# A minibinder at the sheet edge of an archaeal MTH1187 protein

The surface covered on this archaeal MTH1187 family thiamine-binding protein comprised an exposed β-strand and the helix beside it. The starting minibinder paired its third strand with that edge and laid its first helix against the target's. Nothing was measured in a laboratory: all structures were computed, and each effect was judged from the modelled interface.

Target sequence: MYIGFLIVSPLDKGPSLSRYVKKAVEAVRSSGLEYQVTPMGTVIQSEKLDDIFQCAKAAVEAVRNEGSDRISLTLKVDIRYDRDISMSSKLRSIDEA

Starting binder: GITFTITEESERVERFELIMYDENGNPLLNVEIVLEFSDDTKDYKEFAIFALESLLDILDSMSDDLSDEDKKEVEEAKKELKELIEEFQ

Predicted starting complex, target first:
């Protein structure tokens, strides 16, 4: 399972971002991925890494199509691999010196 | 111009950053992809390739109405990204 944190915003629209953020969220919804909107961005998850990246691209395109020519994308991907998230969580909690 | 940077921020975090600027030095595109791995993650190269291919796709989609000079810079950046992908394979 891969978990992504996605922020897409116009660089050229000042503080009035909600119109564009709504279009980015609509693109995420249309992707069919499990998602959750937060005040700081949108969490997405998938068993396929390619789905995470394609969703991010779709969100960028949605903001551009709404009329922004200057776009910022931030995508953080937590690669907990669906083969063993439980083991990955344990390994992350272990402090390696 | 276009800048592209890969940074190993820690033993588990790789950051891929691409910034495209217009003629006046103002950003047109800012992409930051951060990959966080578990300690037992294998095949880090496969994940780097996905990130690099995503940068290529986004850069290409954003290049439609650029000046001829900016388009040349995009093609140079795409060439560098493709060469880096080959190094990871």
């Amino acid at each position: 399972m891969y978990i992504g944190f996605l922020i897409v915003s116009p660089l050229d629209k000042g503080p009035s971002l909600s119109r564009y953020v709504k279009k980015a969220v609509e693109a995420v919804r249309s992707s069919g991925l499990e998602y959750q909107v937060t005040p700081m961005g949108t969490v997405i998850q998938s068993e396929k890494l390619d789905d995470i990246f394609q969703c991010a691209k779709a969100a960028v395109e949605a903001v551009r199509n709404e009329g922004s020519d200057r776009i910022s994308l931030t995508l953080k991907v937590d690669i907990r691999y669906d083969r063993d998230i439980s083991m990955s969580s344990k390994l992350r909690s272990i402090d390696e010196a | 111009g276009i800048t592209f940077t890969i940074t190993e921020e820690s033993e588990r975090v790789e950051r891929f950053e691409l910034i495209m600027y217009d003629e006046n030095g103002n950003p047109l595109l800012n992409v930051e992809i951060v990959l966080e791995f578990s300690d037992d993650t294998k095949d880090y190269k496969e994940f780097a390739i996905f990130a690099l291919e995503s940068l290529l796709d986004i850069l290409d989609s954003m290049s439609d109405d650029l000046s001829d000079e900016d388009k040349k810079e995009v093609e140079e950046a795409k060439k560098e990204l493709k060469e880096l992908i080959e190094e990871f394979q």

Edits always refer to the binder, and target residues are marked as such.

## 1. Val31Ile+Glu32Trp+Ser38Glu

Val31 rested on target Leu73, Glu32 made backbone hydrogen bonds to target Leu73 and Leu75, and Ser38 grazed target Ile79. With these edits, predicted affinity fell. The contacts at 31 and 32 survived, while Glu38 bonded to target Ile79's backbone and met target Arg80, leaving the decline unexplained.

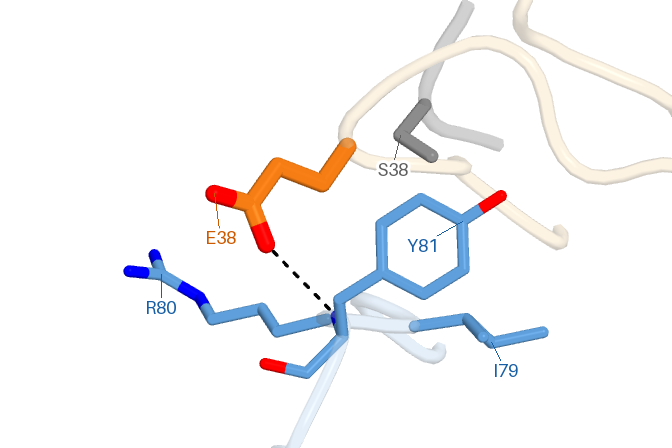
Ser38Glu near target Ile79, Arg80 and Tyr81, with the old binder overlaid on the new pose (old side chain gray, new orange, target blue). Throughout, dashed lines are the polar contacts of just the one model drawn; some don't hold up in repeat predictions, and the text doesn't count them.

## 2. Val31Ile+Glu36Arg+Ala51Glu+Ile58Leu

Val31 touched target Leu73, Glu36 formed a salt bridge with target Lys76, Ala51 brushed target Phe53, and Ile58 lay against target Lys57. The mutant ranked far below the running best in predicted binding. No reliable pose emerged; placing arginine opposite lysine may have contributed.

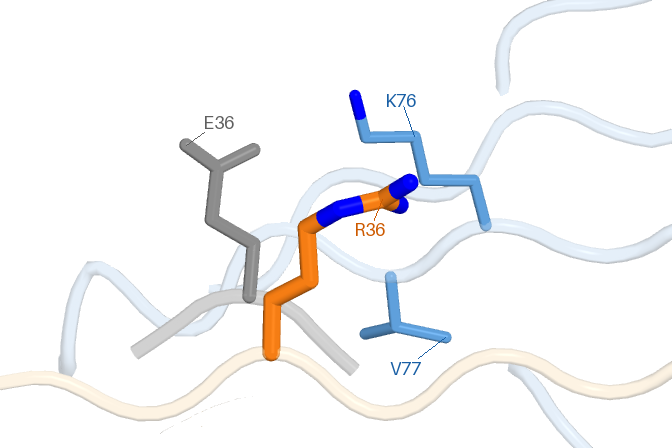
Glu36Arg near target Lys76 and Val77, overlaid on the earlier pose.

## 3. Pro27Val+Val34Ile+Phe47Ala

Pro27 hydrogen-bonded through the backbone to target Arg70, Val34 leaned on target Lys76, and Phe47 contacted target Tyr2, Leu49, Ile79 and Tyr81. This mutant was expected to bind more avidly, and became the running best. Val27 added target Leu11, Ile34 kept its predecessor's contacts, and Ala47 retained only target Ile79. Binder Asp57 gained a salt bridge to target Lys57. Removing a bulky ring perhaps let the helix settle, though no edit was isolated.

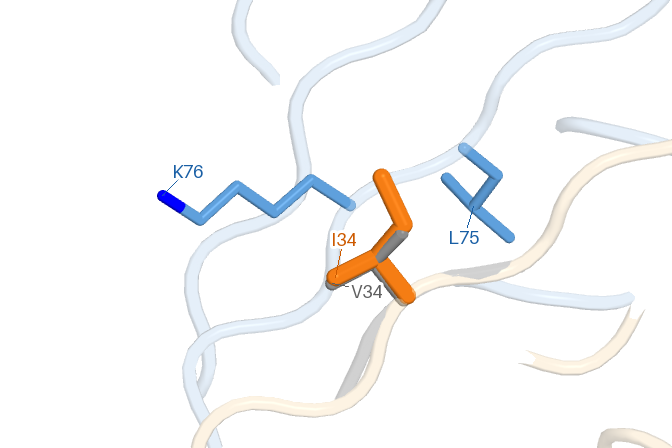
Val34Ile beside target Leu75 and Lys76.

## 4. Ser38Gly+Phe50Ala+Ser54Ala

Ser38 touched target Arg80, Phe50 covered target Leu49, Asp50 and Phe53, and Ser54 met target Lys57. Predicted affinity stayed about level, and the edits were not kept. Ala50 still reached target Leu49 and Phe53, Ala54 also met that phenylalanine, and Gly38 bonded to target Ile79's backbone. The ring at 50 seemed dispensable.

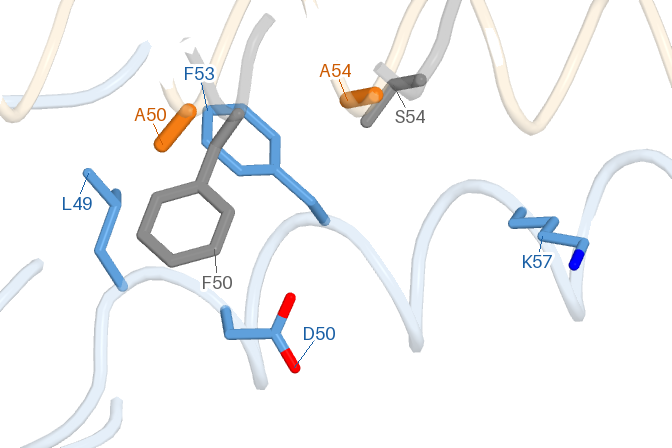
Phe50Ala+Ser54Ala facing target Leu49, Asp50, Phe53 and Lys57.

## 5. Leu29Tyr+Glu32Asp+Phe37Gly+Asp43His

Leu29 grazed target Ile71, Glu32 paired with the target strand, Phe37 rested on target Ile79, and Asp43 brushed target Tyr2 and Ile79. In modelled binding, the set greatly underperformed the running best. Tyr29 and His43 made closer contacts, but Gly37 scarcely reached the target and binder Met62 lost its packing. Aspartate and glycine both suit β-strands poorly and may have loosened this one.

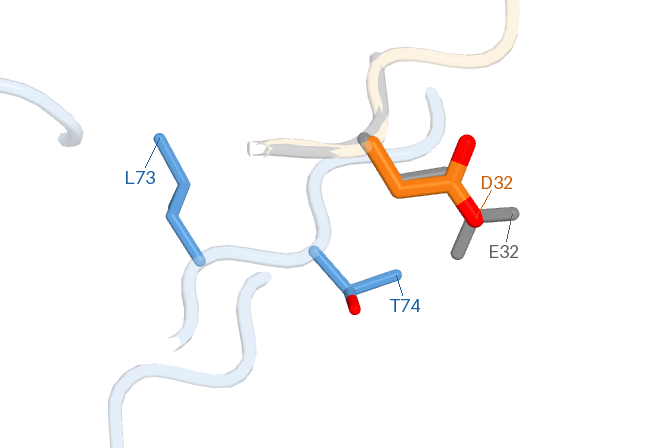
Glu32Asp opposite target Leu73 and Thr74.

## 6. Asn30His+Glu36Asp+Ser54Ala

Asn30 hydrogen-bonded to target Ser72, Glu36 bridged to target Lys76, and Ser54 touched target Lys57. The mutant was predicted to bind about as avidly as the running best, which stood. His30 lost the serine bond but preserved backbone pairing, Asp36 kept the salt bridge, and Ala54 met target Phe53. A shorter acid apparently sufficed at 36.

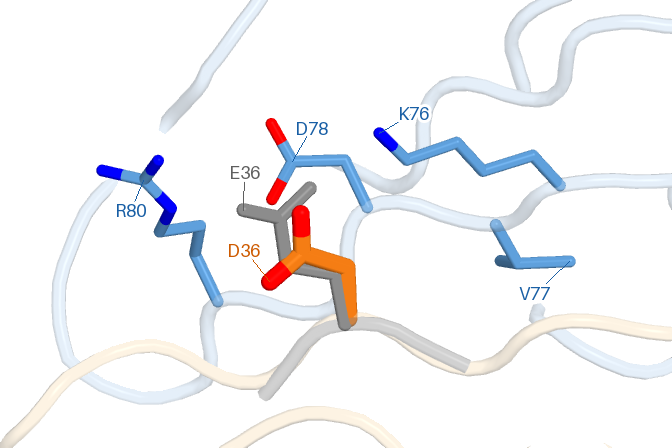
Glu36Asp near target Lys76, Val77, Asp78 and Arg80.

## 7. Leu29Phe+Asp43Arg+Met62Gln

Leu29 and Asp43 lay at the fringe of target Ile71 and Tyr2, respectively, while Met62 nestled against target Arg64 and Ile71. Computed affinity dropped sharply. Phe29 gained nothing, Arg43 hydrogen-bonded to target Tyr2, and Gln62 traded its packing for a hydrogen bond to target Arg64. Uncovering the nonpolar isoleucine was plausibly costly.

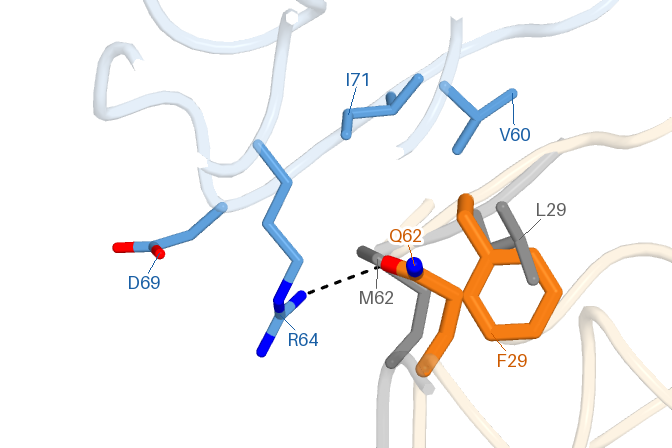
Met62Gln+Leu29Phe near target Val60, Arg64, Asp69 and Ile71.

## 8. Ile34Phe+Glu36Asp+Phe37Leu+Asp57Gln

Ile34 paired with target Leu75 and Val77, Phe37 covered target Ile79, and Glu36 and Asp57 bridged to target Lys76 and Lys57, respectively. The prediction placed this set far behind the running best. Phe34 now paired with target Val77 and Ile79, Leu37 lost steady contact, and both salt bridges vanished. This part of the strand had apparently slipped out of register.

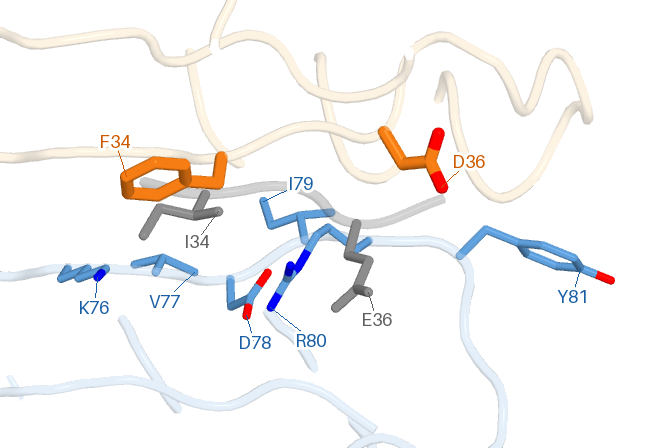
Glu36Asp+Ile34Phe along target Lys76 to Tyr81, with the old binder overlaid on the new pose.

## 9. Leu28Tyr+Glu32Asp+Leu35Tyr

Leu28 lay on target Arg70, Glu32 paired with target Leu73 and Leu75, and Leu35 touched target Val77. The mutant was expected to bind much less avidly. The pose shifted: Tyr35 added target Ile79, but Tyr28 left the arginine and Asp32 lost its bond to target Leu73. The pairing had probably frayed.

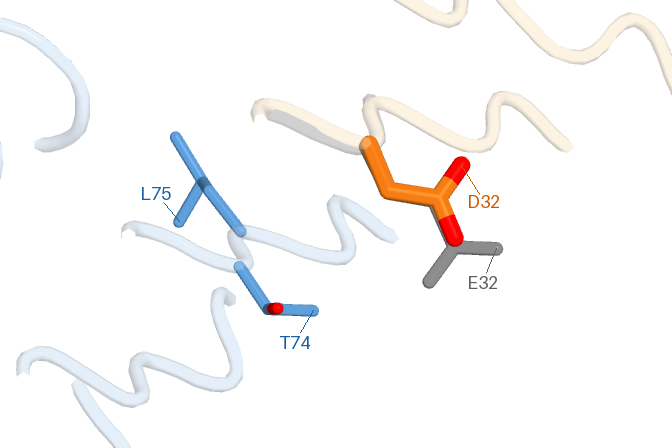
Glu32Asp near target Thr74 and Leu75, with the old binder overlaid on the new pose.

## 10. Val31Leu+Leu35Phe+Glu36Ile

Val31, Leu35 and Glu36 faced target Leu73, Val77 and Lys76, respectively. These edits lowered predicted affinity greatly. Leu31 moved to target Phe53 and Leu75, Phe35 to target Ile79, and Ile36 paired with target Ile79 and Tyr81. The strand had slid, perhaps because of added bulk or the missing salt bridge.

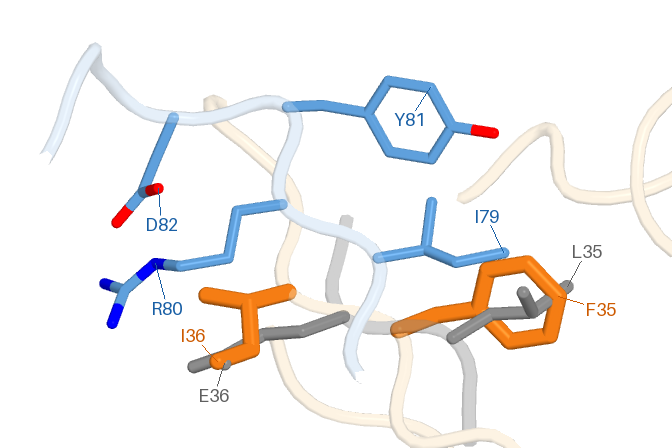
Glu36Ile+Leu35Phe along target Ile79 to Asp82, with the old binder overlaid on the new pose.

## 11. Leu28Ile+Leu29Phe+Leu35His+Asp43Glu

Leu28 and Leu35 rested on target Arg70 and Val77, respectively; Leu29 skimmed target Ile71, and Asp43 target Tyr2. Modelled binding fell far short of the running best. The binder could not be placed with confidence. Polar histidine may have suited the valine contact poorly.

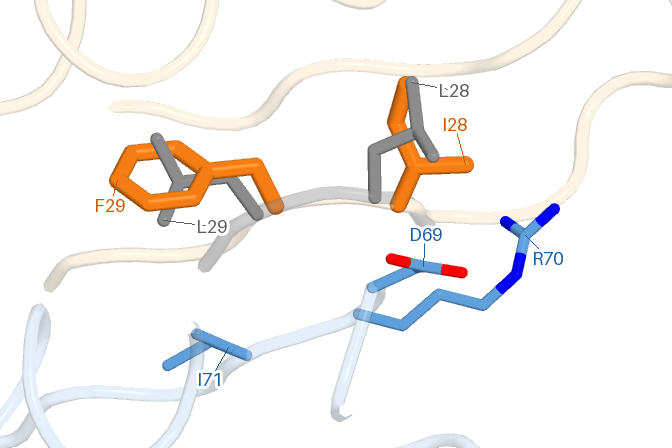
Leu28Ile+Leu29Phe near target Asp69, Arg70 and Ile71, overlaid on the earlier pose.

## 12. Val27Tyr+Ile34Glu+Asp43Val

Val27 touched target Leu11, Ile34 leaned on target Lys76, and Asp43 grazed target Tyr2. Expected avidity for this surface roughly matched the running best, which was retained. Tyr27 and Glu34 preserved the old contacts, and Val43 met target Tyr2 and Leu49. Position 34 probably tolerated a charge because it faced lysine and paired through its backbone.

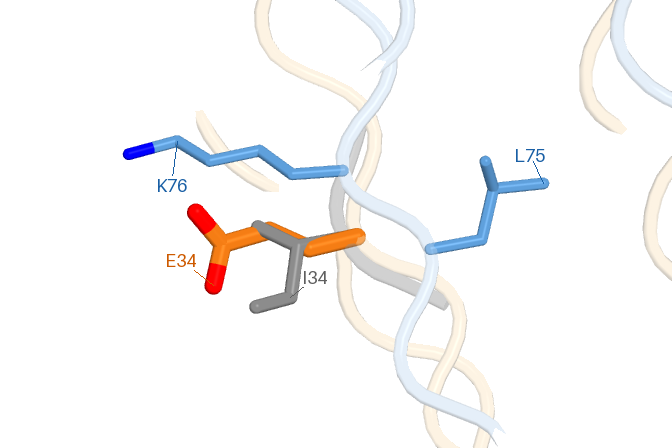
Ile34Glu beside target Leu75 and Lys76.

## 13. Asn30Tyr+Leu35Val+Phe50Tyr+Ser54Pro

Asn30 paired with target Ile71 and Leu73, Leu35 touched target Val77, and Phe50 and Ser54 faced the target helix. Predicted affinity declined steeply. The pose moved, with Tyr30 pairing to target Leu73 and Leu75, Val35 reaching target Ile79 and Tyr81, and Tyr50 losing steady contact. Besides this register shift, proline may have distorted the binder helix.

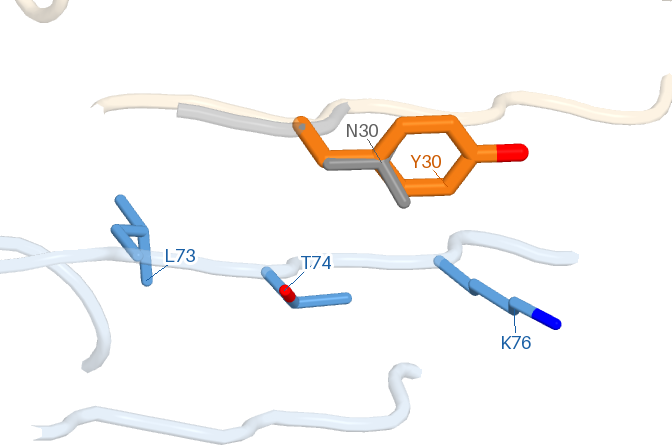
Asn30Tyr near target Leu73, Thr74 and Lys76, with the old binder overlaid on the new pose.

## 14. Asn30His+Asp43Met+Phe50Met

Asn30 bonded to target Ser72, Asp43 brushed target Tyr2 and Ile79, and Phe50 covered target Leu49, Asp50 and Phe53. The set was about level with the running best in computed binding and was not adopted. His30 held the register, Met43 lay against target Tyr2, Ile79 and Tyr81, and Met50 kept the hydrophobic partners. Losing binder Asp57's salt bridge possibly offset the added packing.

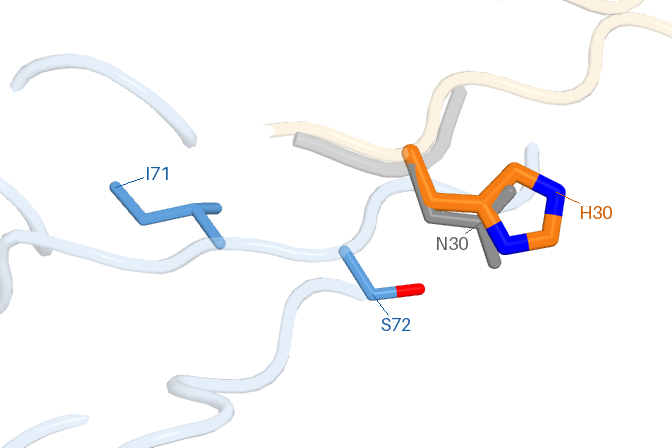
Asn30His beside target Ile71 and Ser72.

## 15. Val31Glu+Phe37Gln+Tyr44His+Asp57Arg

Val31 and Phe37 covered target Leu73 and Ile79, respectively, Tyr44 had no steady partner, and Asp57 bridged to target Lys57. The mutant was predicted to bind far more weakly. No dependable pose was found. Polar groups on hydrophobic sites and arginine facing lysine were all plausible causes.

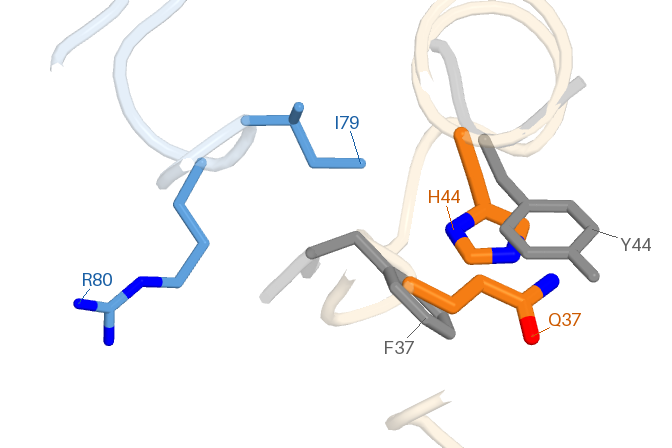
Phe37Gln+Tyr44His with target Ile79 and Arg80, overlaid on the earlier pose.

## 16. Phe37Asn+Asp40Pro+Glu46Gly+Asp64Leu

Phe37 rested on target Ile79, Asp40 sat near the like-charged target Asp82, Glu46 grazed target Leu49, and Asp64 grazed target Arg64. Modelled affinity decreased. In a shifted pose, Asn37 only skimmed the isoleucine and the other new residues had no steady contact. Lost hydrophobic cover may have outweighed any relief from repulsion.

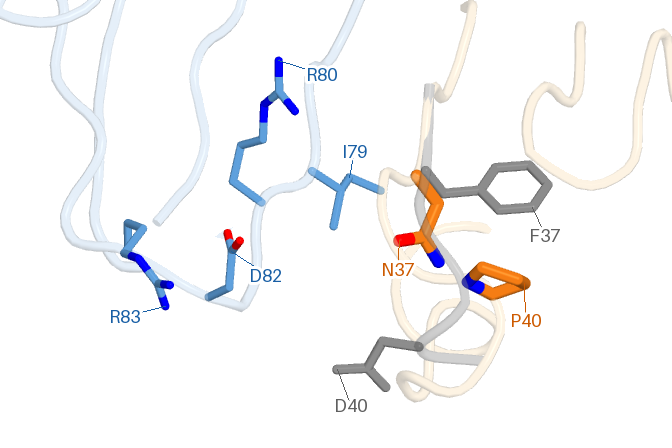
Phe37Asn+Asp40Pro near target Ile79, Arg80, Asp82 and Arg83.

## 17. Val31Ile+Glu36Asp+Ser61Val+Asp65Lys

Val31 touched target Leu73, Glu36 bridged to target Lys76, Ser61 made a backbone hydrogen bond to target Arg64, and Asp65 had no steady partner. The set outperformed the running best in predicted binding and replaced it. Ile31 and Asp36 preserved their contacts. Val61 added packing against target Lys57, Glu61 and Arg64, while Lys65 bridged to target Asp69 despite the arginine's nearby positive charge. These new contacts were the likeliest benefit, although neither edit was tested alone.

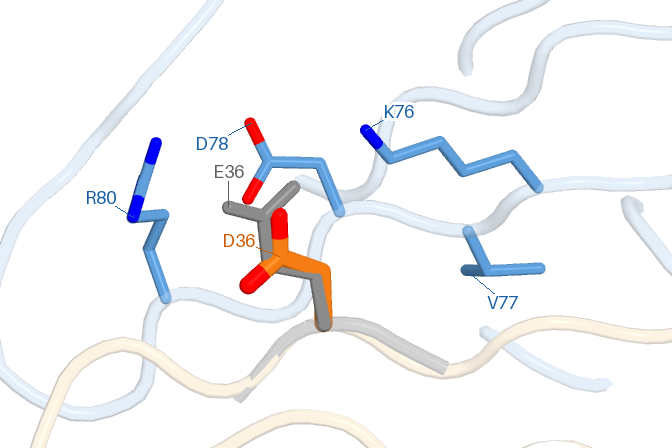
Glu36Asp among target Lys76, Val77, Asp78 and Arg80.

## 18. Leu29Val+Glu32Asp+Phe50Arg+Ala51Arg

Leu29 now rested on target Ile71, Glu32 paired with the target strand, and Phe50 and Ala51 shared target Phe53. The mutant was expected to bind far less avidly than the running best. Its placement was uncertain; arginines crowding a hydrophobic patch, or aspartate weakening the strand, could have been responsible.

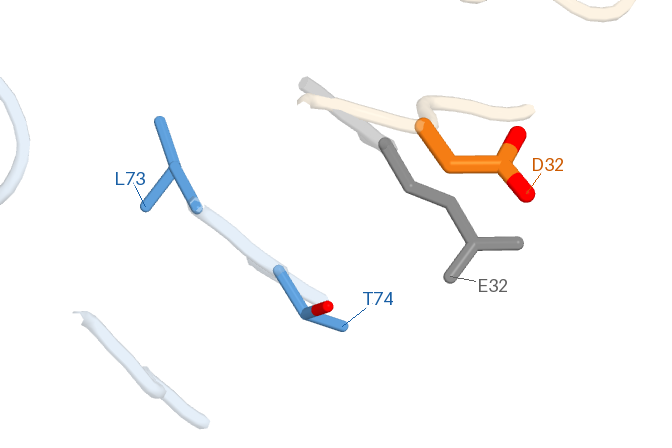
Glu32Asp near target Leu73 and Thr74, overlaid on the earlier pose.

## What the target wants

The best design was mutant 17, carrying Pro27Val+Val31Ile+Val34Ile+Glu36Asp+Phe47Ala+Ser61Val+Asp65Lys. It had a confidently modelled interface and better predicted binding than the start.

Final binder: GITFTITEESERVERFELIMYDENGNVLLNIEIILDFSDDTKDYKEAAIFALESLLDILDVMSDKLSDEDKKEVEEAKKELKELIEEFQ

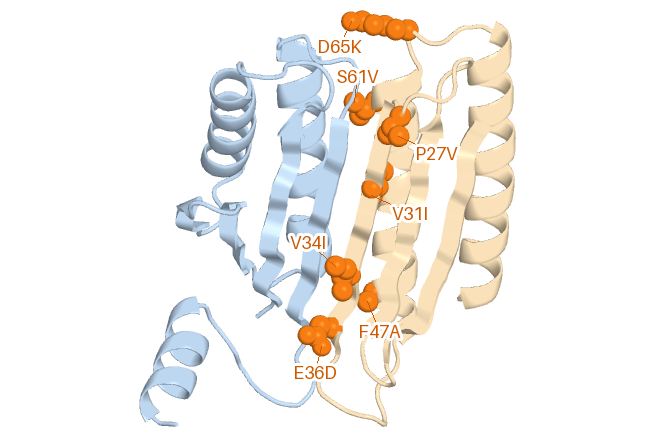
The final complex, with the target pale blue, the binder pale orange and side chains differing from the start as orange spheres.

The predictions favored binder residues 28 to 38 pairing in register with target Ile71 to Ile79. The hydrophobic side of this strand used Leu29, valine or isoleucine at 31, Ile33, Leu35 and Phe37, while an acid at 36 answered target Lys76. Around the helix, the favored combination had alanine at 47, valine at 61, Met62 against target Ile71, and lysine at 65 reaching target Asp69. Binder positions 27, 34 and 50 accepted some variety.

Every mutant that replaced Leu29, Glu32, Leu35 or Phe37 fared worse, although always with other edits present. The predictions also argued against charges on the hydrophobic contacts, arginine opposite target Lys57 or Lys76, and changes that displaced the strand from its register.